# Nanobody design against a MarR family protein

The target is a MarR family protein from Actinomycetota.

Target sequence: MWTFLTNHAHVLLAIAGEPTSRLRDVAASVGITERAAQAIVADLEAAGYLRRSRVGRRNEYTINPSGQFRHPVESGHQIGELLALFSDPPPPEPATPSPPAPTRRDTAT

Starting nanobody, numbered sequentially rather than by an antibody scheme: QLQLVESGGGLVQAGGSMRLSCAASRNIEFHYMGWHRQAPGKQRELVAKIVFNLILYADSVKGRFTISRDNTKNTVYLQMNSLKVEDTAVYYCAALDLLYRDSYWGQGTQVTVSS

Computed backbone of the complex, before any changes:
Amino acid sequence: MWTFLTNHAHVLLAIAGEPTSRLRDVAASVGITERAAQAIVADLEAAGYLRRSRVGRRNEYTINPSGQFRHPVESGHQIGELLALFSDPPPPEPATPSPPAPTRRDTAT
Amino acid sequence: QLQLVESGGGLVQAGGSMRLSCAASRNIEFHYMGWHRQAPGKQRELVAKIVFNLILYADSVKGRFTISRDNTKNTVYLQMNSLKVEDTAVYYCAALDLLYRDSYWGQGTQVTVSS
């Protein structure tokens, strides 16, 4: 069965959803091998759509939402638009007395 | 941390117009920004969203509502025209930081459309 988006798009979407994902978890969620996911991440980084850095034993990814699409029929659009098609903020849960999940990457200085 | 504050809601007669504003505490130019609404007994639903060159509307509001933003004021607007009783809801501003997946919601503003 074919899909409208390539696995490069699927990997980018998976990483945007969880920027601290292990590569094997990205590969599993997309349904590809870890070697294929590594090659795709390298392609995305080389083209300027993401940057990875090592934080301890894990990669941490930063996505460039201003990156341009590469195919002429996609001209005039940025990949942040792709991300927004498949992401909406979840509605707030009814209040329970628990700390929110950590969502920040750095401390304020 | 991004804070969002809605304003502009209130009571309006059917066929009327109203403009909602959402003031953000910092720059929003490169963020998903959206308006959602929740009527009593219904789930919260997307009304409109804007990111870069993408603007999307729910089918029920196309041609009547316009989302826009003013990046110099860090503010997103929802111009609502030709209002109907079924537009009655609490309207919420939402933001999504596409880099870190952080999401933010305002407190909501009530819009009531009377016949």

All structures and binding effects described here are computed predictions, not experimental measurements.

## Round 1: Position 94

Mutating alanine 94 to tryptophan, at the base of CDR3, sends computed binding down. The alanine only grazes target Pro89, and with tryptophan the nanobody has no reliable placement. The large ring may not fit the interface as it stands, and the starting design remains the baseline.

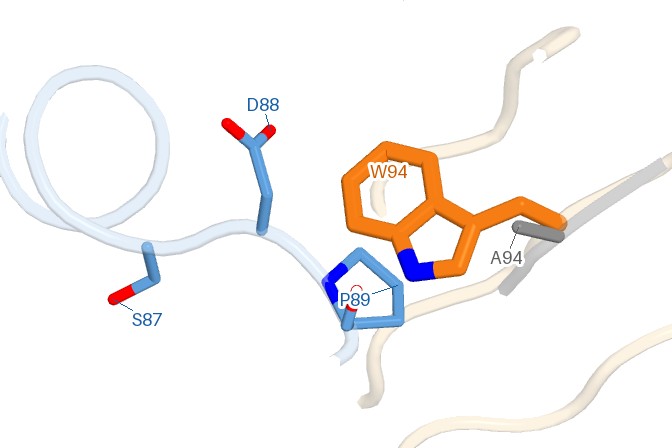
Alanine 94 to tryptophan, overlaid on the earlier pose, with the old side chain gray, the new one orange, and target Ser87, Asp88 and Pro89 blue. These views use one predicted model apiece and draw its polar contacts as dashes; the text follows the consensus of the predictions, so the two can differ.

## Round 2: Positions 32 and 96

With tyrosine 32 to tryptophan in CDR1 and leucine 96 to tryptophan in CDR3, computed binding goes up. Position 32 gives up a hydrogen bond and packing with target Asp88 but stays against Pro89. Where Leu96 reached only that proline, Trp96 lies along target Ser87, Asp88, Pro89 and Pro90.

The nanobody also shifts. Its Phe52 leaves target Pro65 and Gln78 and joins its Leu98 in packing against target Ala84, while its Lys49 loses a hydrogen bond to that alanine's backbone. Aromatic faces stack well on proline rings, which may explain the gain, though neither mutation can be credited alone. Both enter the baseline.

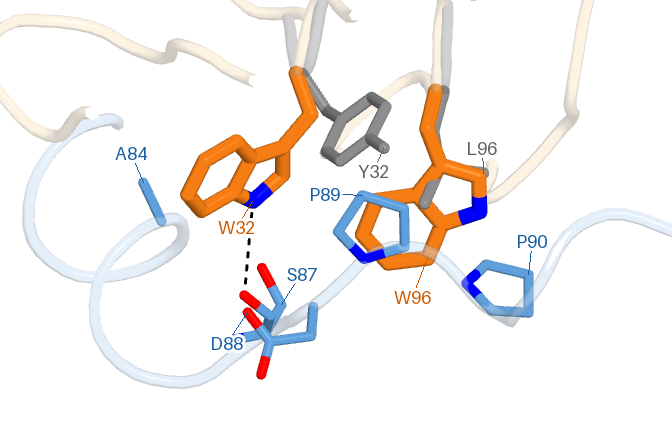
Tyrosine 32 to tryptophan and leucine 96 to tryptophan near target Ala84 and Ser87 to Pro90, with the old binder overlaid on the new pose.

## Round 3: Positions 52 and 96

Phenylalanine 52 to tyrosine in CDR2, together with tryptophan 96 to valine, drives computed binding far down, leaving no dependable pose. In the baseline, Phe52 rests on target Gly80, Glu81 and Ala84. Tyrosine adds a hydroxyl that may be awkward against this helix, and valine is probably too short to cover the target loop as Trp96 does.

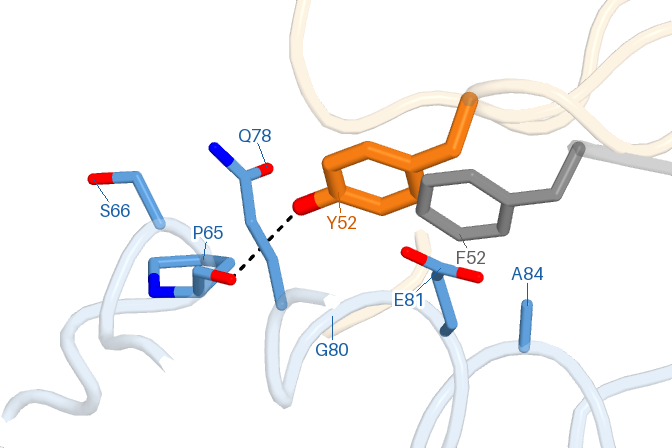
Phenylalanine 52 to tyrosine, with target residues including Gly80, Glu81 and Ala84.

## Round 4: Positions 52 and 96

The mutations are phenylalanine 52 to asparagine and tryptophan 96 to histidine. Computed binding goes down sharply, and no convincing complex emerges. Both replacements are smaller and more polar, so packing plausibly suffers on the target's helix around Ala84 and its loop around Pro89.

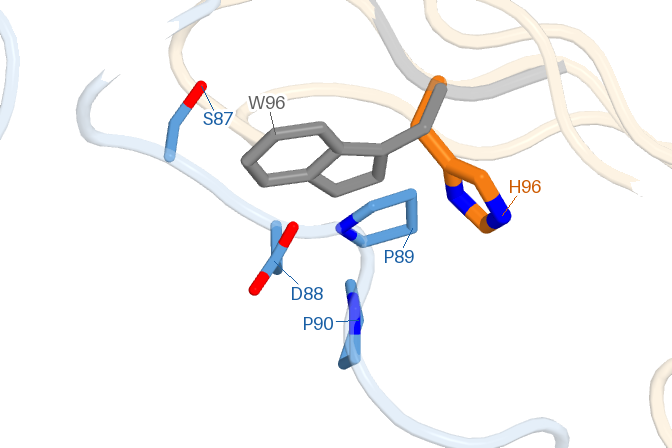
Tryptophan 96 to histidine, overlaid on the earlier pose beside target Ser87 to Pro90.

## Round 5: Positions 32 and 52

Reverting tryptophan 32 to tyrosine while mutating phenylalanine 52 to leucine takes computed binding a long way down. The pose becomes uncertain. Leucine is hydrophobic but lacks the flat face that Phe52 lays over target Gly80 and Ala84. Tyrosine might also suit target Pro89 less well in the shifted arrangement, and the two effects cannot be separated.

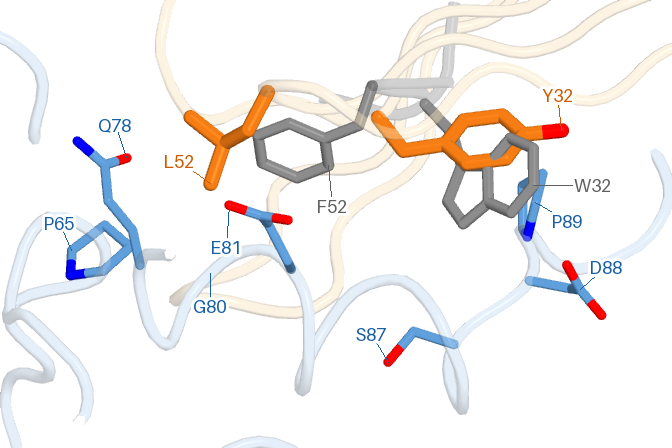
Phenylalanine 52 to leucine and tryptophan 32 to tyrosine, with target residues including Gly80, Glu81, Asp88 and Pro89.

## Round 6: Positions 30 and 96

Pairing phenylalanine 30 to glycine in CDR1 with tryptophan 96 to glutamine brings computed binding steeply down, without a trustworthy pose. Glycine removes the ring that covers target Pro65 and Ser66, and glutamine puts a flexible amide where an indole met target Pro89 and Pro90. Either loss of aromatic packing could be responsible.

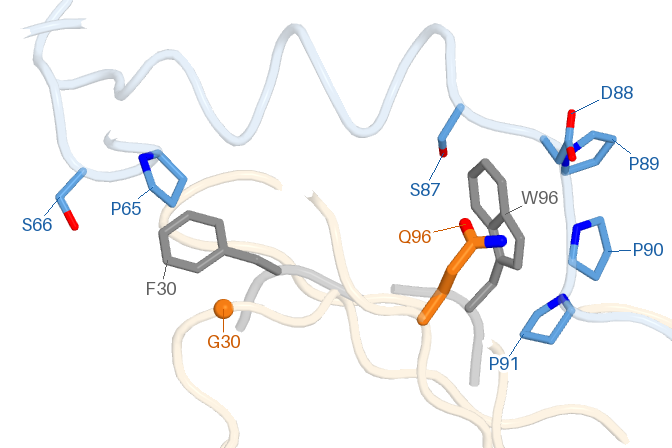
Tryptophan 96 to glutamine and phenylalanine 30 to glycine, with target Pro65, Ser66 and Ser87 to Pro91.

## Round 7: Position 49

After mutation of lysine 49 to leucine in CDR2, computed binding goes down. The lysine forms a salt bridge with target Asp88, which an uncharged side chain cannot replace. That pairing may help this baseline, though the variant's placement is too uncertain to confirm the cause.

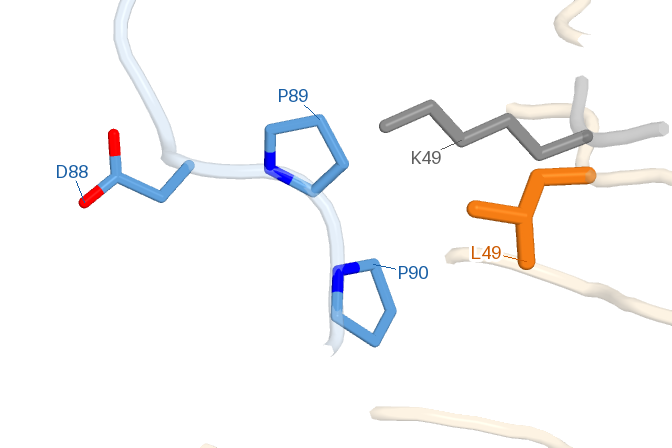
Lysine 49 to leucine near target Asp88, Pro89 and Pro90.

## Round 8: Position 99

Leucine 99 to proline in CDR3 pushes computed binding far down and leaves the complex poorly defined. The leucine sits against target Ile63 and Pro65, a small hydrophobic patch. Proline has less reach and restricts the backbone, so it may both uncover the patch and distort CDR3.

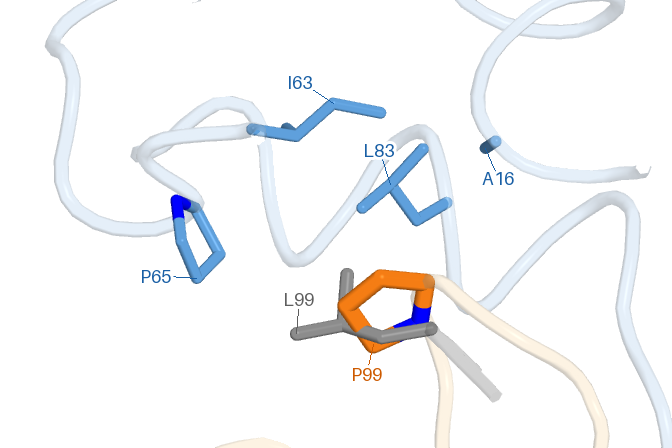
Leucine 99 to proline among target Ala16, Ile63, Pro65 and Leu83.

## Round 9: Position 96

The only mutation is tryptophan 96 to methionine, and computed binding goes down heavily. No reliable pose remains. This isolates Trp96 as important to the baseline. Since methionine is also hydrophobic, the target stretch from Ser87 to Pro90 seems to favor the broad, rigid shape of the indole.

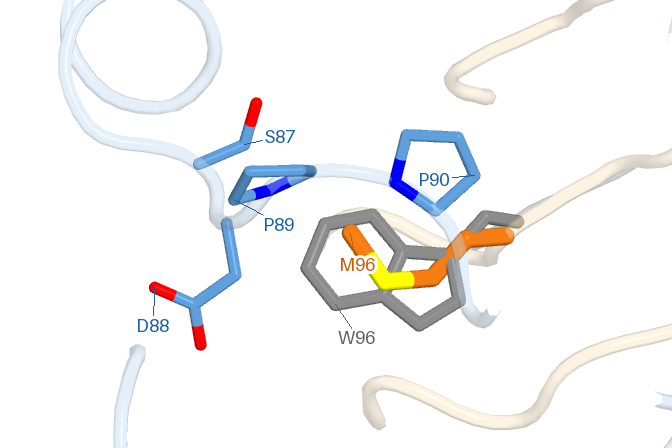
Tryptophan 96 to methionine alongside target Ser87 to Pro90.

## Round 10: Positions 30 and 103

Combining phenylalanine 30 to lysine with serine 103 to aspartate in CDR3 sends computed binding down by a wide margin, with no settled placement. Lysine is probably a poor substitute for a ring on target Pro65 and Ser66. The binder's Ser103 only brushes target Pro90, but a new charge there could carry its own cost.

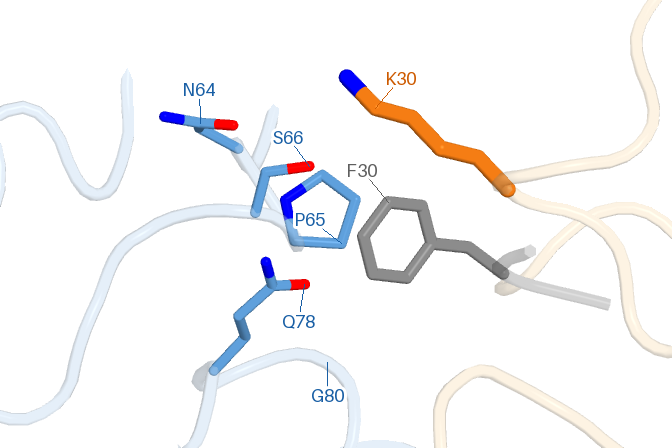
Phenylalanine 30 to lysine, with target Asn64, Pro65, Ser66, Gln78 and Gly80.

## Round 11: Position 51

With valine 51 to phenylalanine in CDR2, computed binding goes sharply down and the pose is no longer credible. The valine already meets target Ala84. An alanine lets its neighbors come close to the helix backbone, so there may be no room for a phenyl ring.

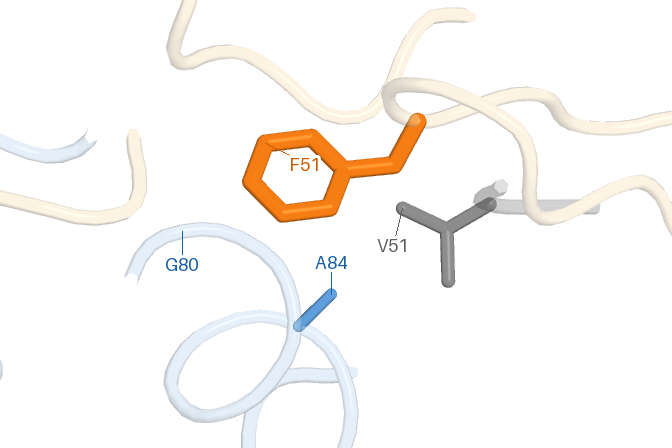
Valine 51 to phenylalanine beside target Gly80 and Ala84.

## Round 12: Position 56

Leucine 56 to glutamate in CDR2 moves computed binding up. The leucine has no persistent target contact, and the glutamate lies near target Asp88, where like charges should repel, so its own contacts do not explain the result. The benefit may be indirect: the nanobody shifts, its Trp32 gains a hydrogen bond to target Ser87, and its Leu54 now meets target Ala84. Glu56 joins the baseline.

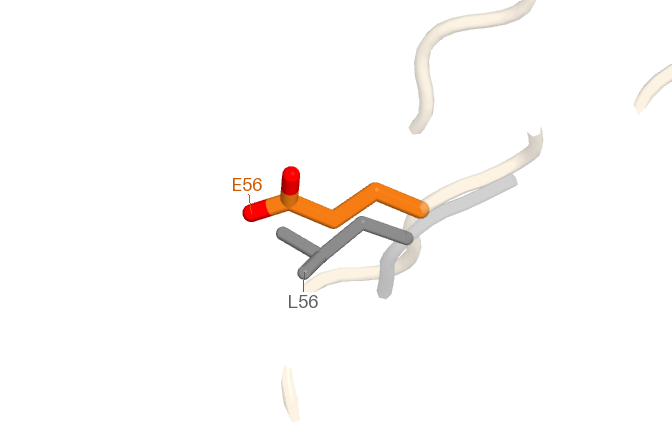
Leucine 56 to glutamate, with no target residue close enough to be drawn.

## Round 13: Positions 54 and 100

Mutating leucine 54 to isoleucine in CDR2 and tyrosine 100 to phenylalanine in CDR3 brings computed binding down. Leu54 packs against target Ala84 and Leu85, whereas isoleucine, branching nearer the backbone, only skims Ala84. Position 100 loses a faint contact with target Thr62. As the pose moves, binder Trp32 loses its hydrogen bond to target Ser87, and framework Arg44 leaves target Pro92. Poorer helix packing is a plausible cause, though it is not isolated.

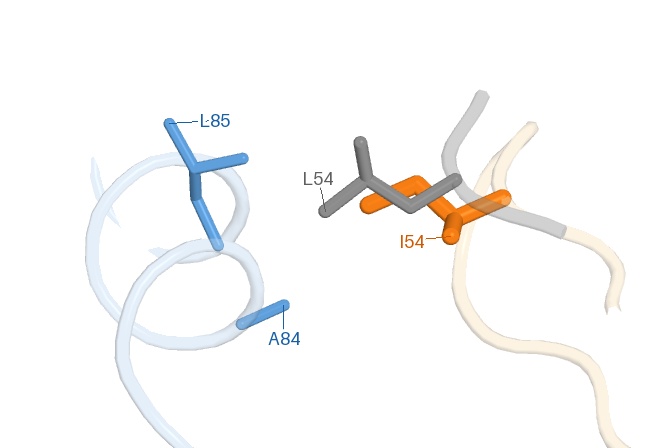
Leucine 54 to isoleucine next to target Ala84 and Leu85.

## Round 14: Positions 29 and 99

Glutamate 29 to leucine in CDR1 comes with leucine 99 to serine. Computed binding goes far down, and the nanobody cannot be placed with confidence. A leucine side chain cannot keep Glu29's hydrogen bond to target Gln78, and serine offers little nonpolar surface to target Ile63 and Pro65. Both mismatches may contribute.

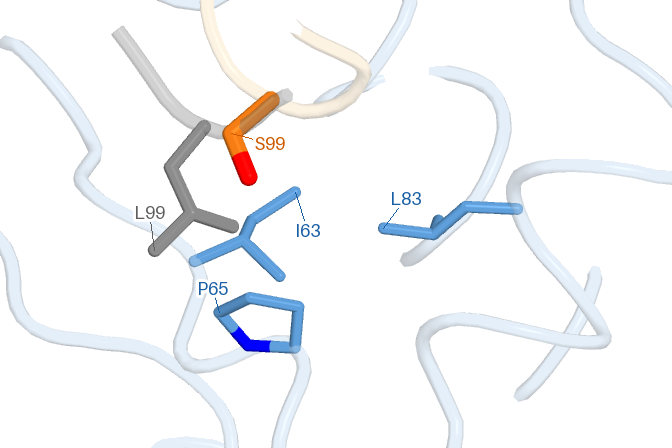
Leucine 99 to serine near target Ile63, Pro65 and Leu83.

## Round 15: Position 101

On mutating arginine 101 to glycine in CDR3, computed binding goes down. The arginine's light touch on target Ala16 and Gly17 disappears and the pose shifts, bringing binder Leu98 onto target Leu83 but taking binder Arg44 off target Pro92. With so little direct contact lost, the cost may come from that movement or a more flexible CDR3.

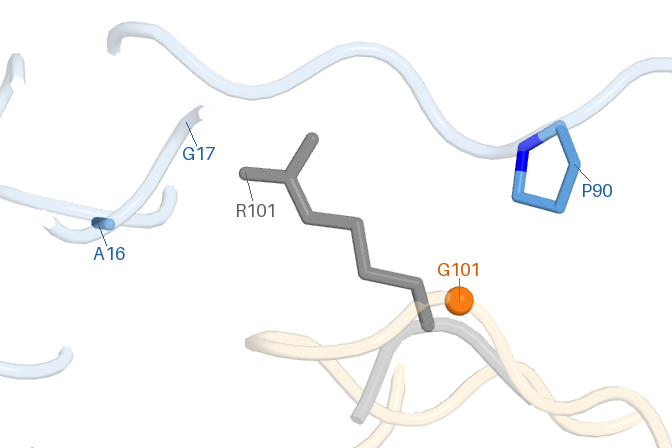
Arginine 101 to glycine, with target Ala16, Gly17 and Pro90.

## Round 16: Positions 96 and 98

Tryptophan 96 to lysine and leucine 98 to valine, both in CDR3, take computed binding steeply down and leave no clear pose. Lysine has no ring to lay along target Ser87 to Pro90, and the shorter valine may fail to reach target Ala84. Given round 9, losing the tryptophan could be enough.

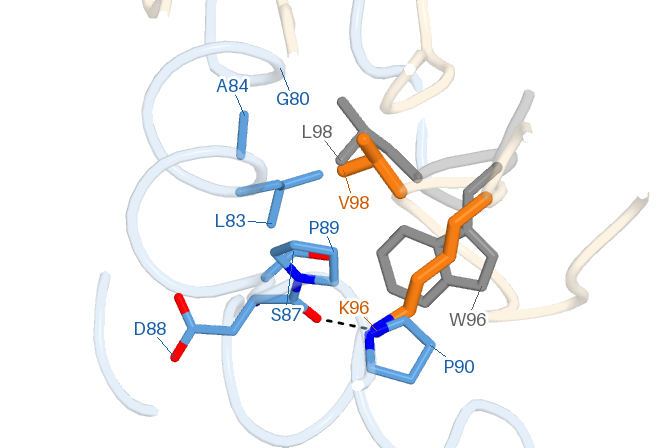
Tryptophan 96 to lysine and leucine 98 to valine, with target Gly80, Leu83, Ala84 and Ser87 to Pro90.

## Round 17: Position 94

Alanine 94 to tryptophan, made on the current baseline, sends computed binding up. The alanine has no lasting target contact here, while the tryptophan reaches target Pro89. This packing apparently outweighs the losses: binder Lys49 gives up its salt bridge to target Asp88 and its contact with Pro89, and binder Trp96 leaves Asp88.

The same mutation was unfavorable in round 1. The nanobody has since gained Trp32, Trp96 and Glu56 and shifted its pose, which probably lets the ring fit. Trp94 is carried forward.

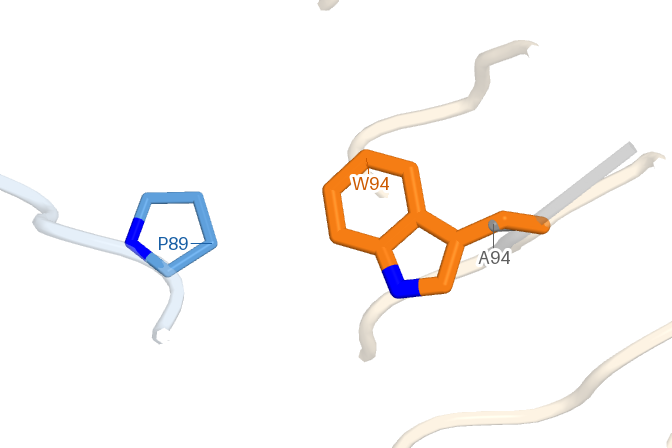
Alanine 94 to tryptophan beside target Pro89.

## Round 18: Positions 51 and 100

With valine 51 to isoleucine and tyrosine 100 to asparagine, computed binding goes up. Ile51 stays on target Ala84, position 100 has no consistent contact before or after, and binder Leu98 gains packing against target Gly80 and Leu83. Isoleucine's extra carbon may fit where phenylalanine's ring did not, or asparagine may let CDR3 settle differently. Their shares are unknown, and both are kept.

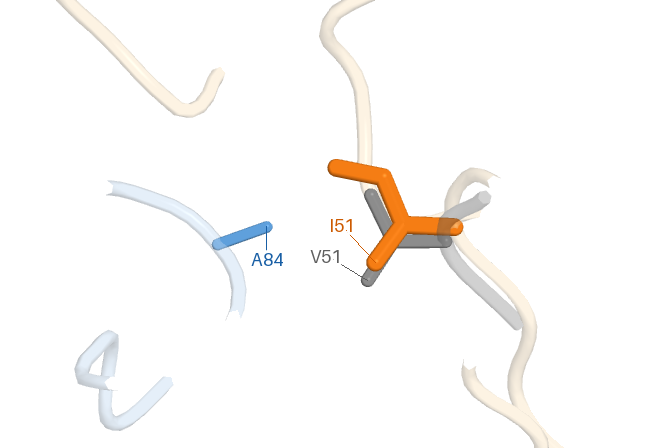
Valine 51 to isoleucine beside target Ala84.

## The final design and what the target favors

The round 18 design is the best overall, with computed binding far above the start. It carries Trp32, Ile51, Glu56, Trp94, Trp96 and Asn100.

Final sequence: QLQLVESGGGLVQAGGSMRLSCAASRNIEFHWMGWHRQAPGKQRELVAKIIFNLIEYADSVKGRFTISRDNTKNTVYLQMNSLKVEDTAVYYCWAWDLLNRDSYWGQGTQVTVSS

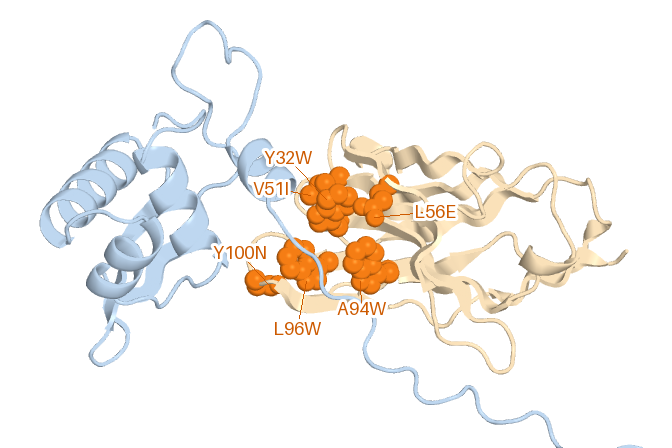
The whole final complex, with the target pale blue, the binder pale orange, and side chains that differ from the start as orange spheres.

The predictions favor broad aromatic faces against the target's proline-rich loop. Binder Trp32, Trp94 and Trp96 gather around target Pro89, with single mutations supporting Trp96 and, in the later background, Trp94. Framework His36, Arg44 and Trp105 cover target Pro92.

On the target helix from Gly80 to Leu85, they favor closely fitted hydrophobic side chains: a phenyl ring at binder position 52, a medium branched residue at 51, and leucines at 54 and 98. Binder Phe30 and Leu99 extend this surface over target Pro65. Hydrogen bonds run from binder Glu29 to target Gln78 and from binder Trp32 to target Ser87, while Glu56 appears to help indirectly.

The predictions disfavor replacing Trp96, or placing phenylalanine at binder position 51, leucine at 49, proline at 99 or glycine at 101. Replacing Phe30 or Phe52 also looks costly, though that evidence comes only from paired mutations. As position 94 shows, a side chain disfavored in one background can be favored in another.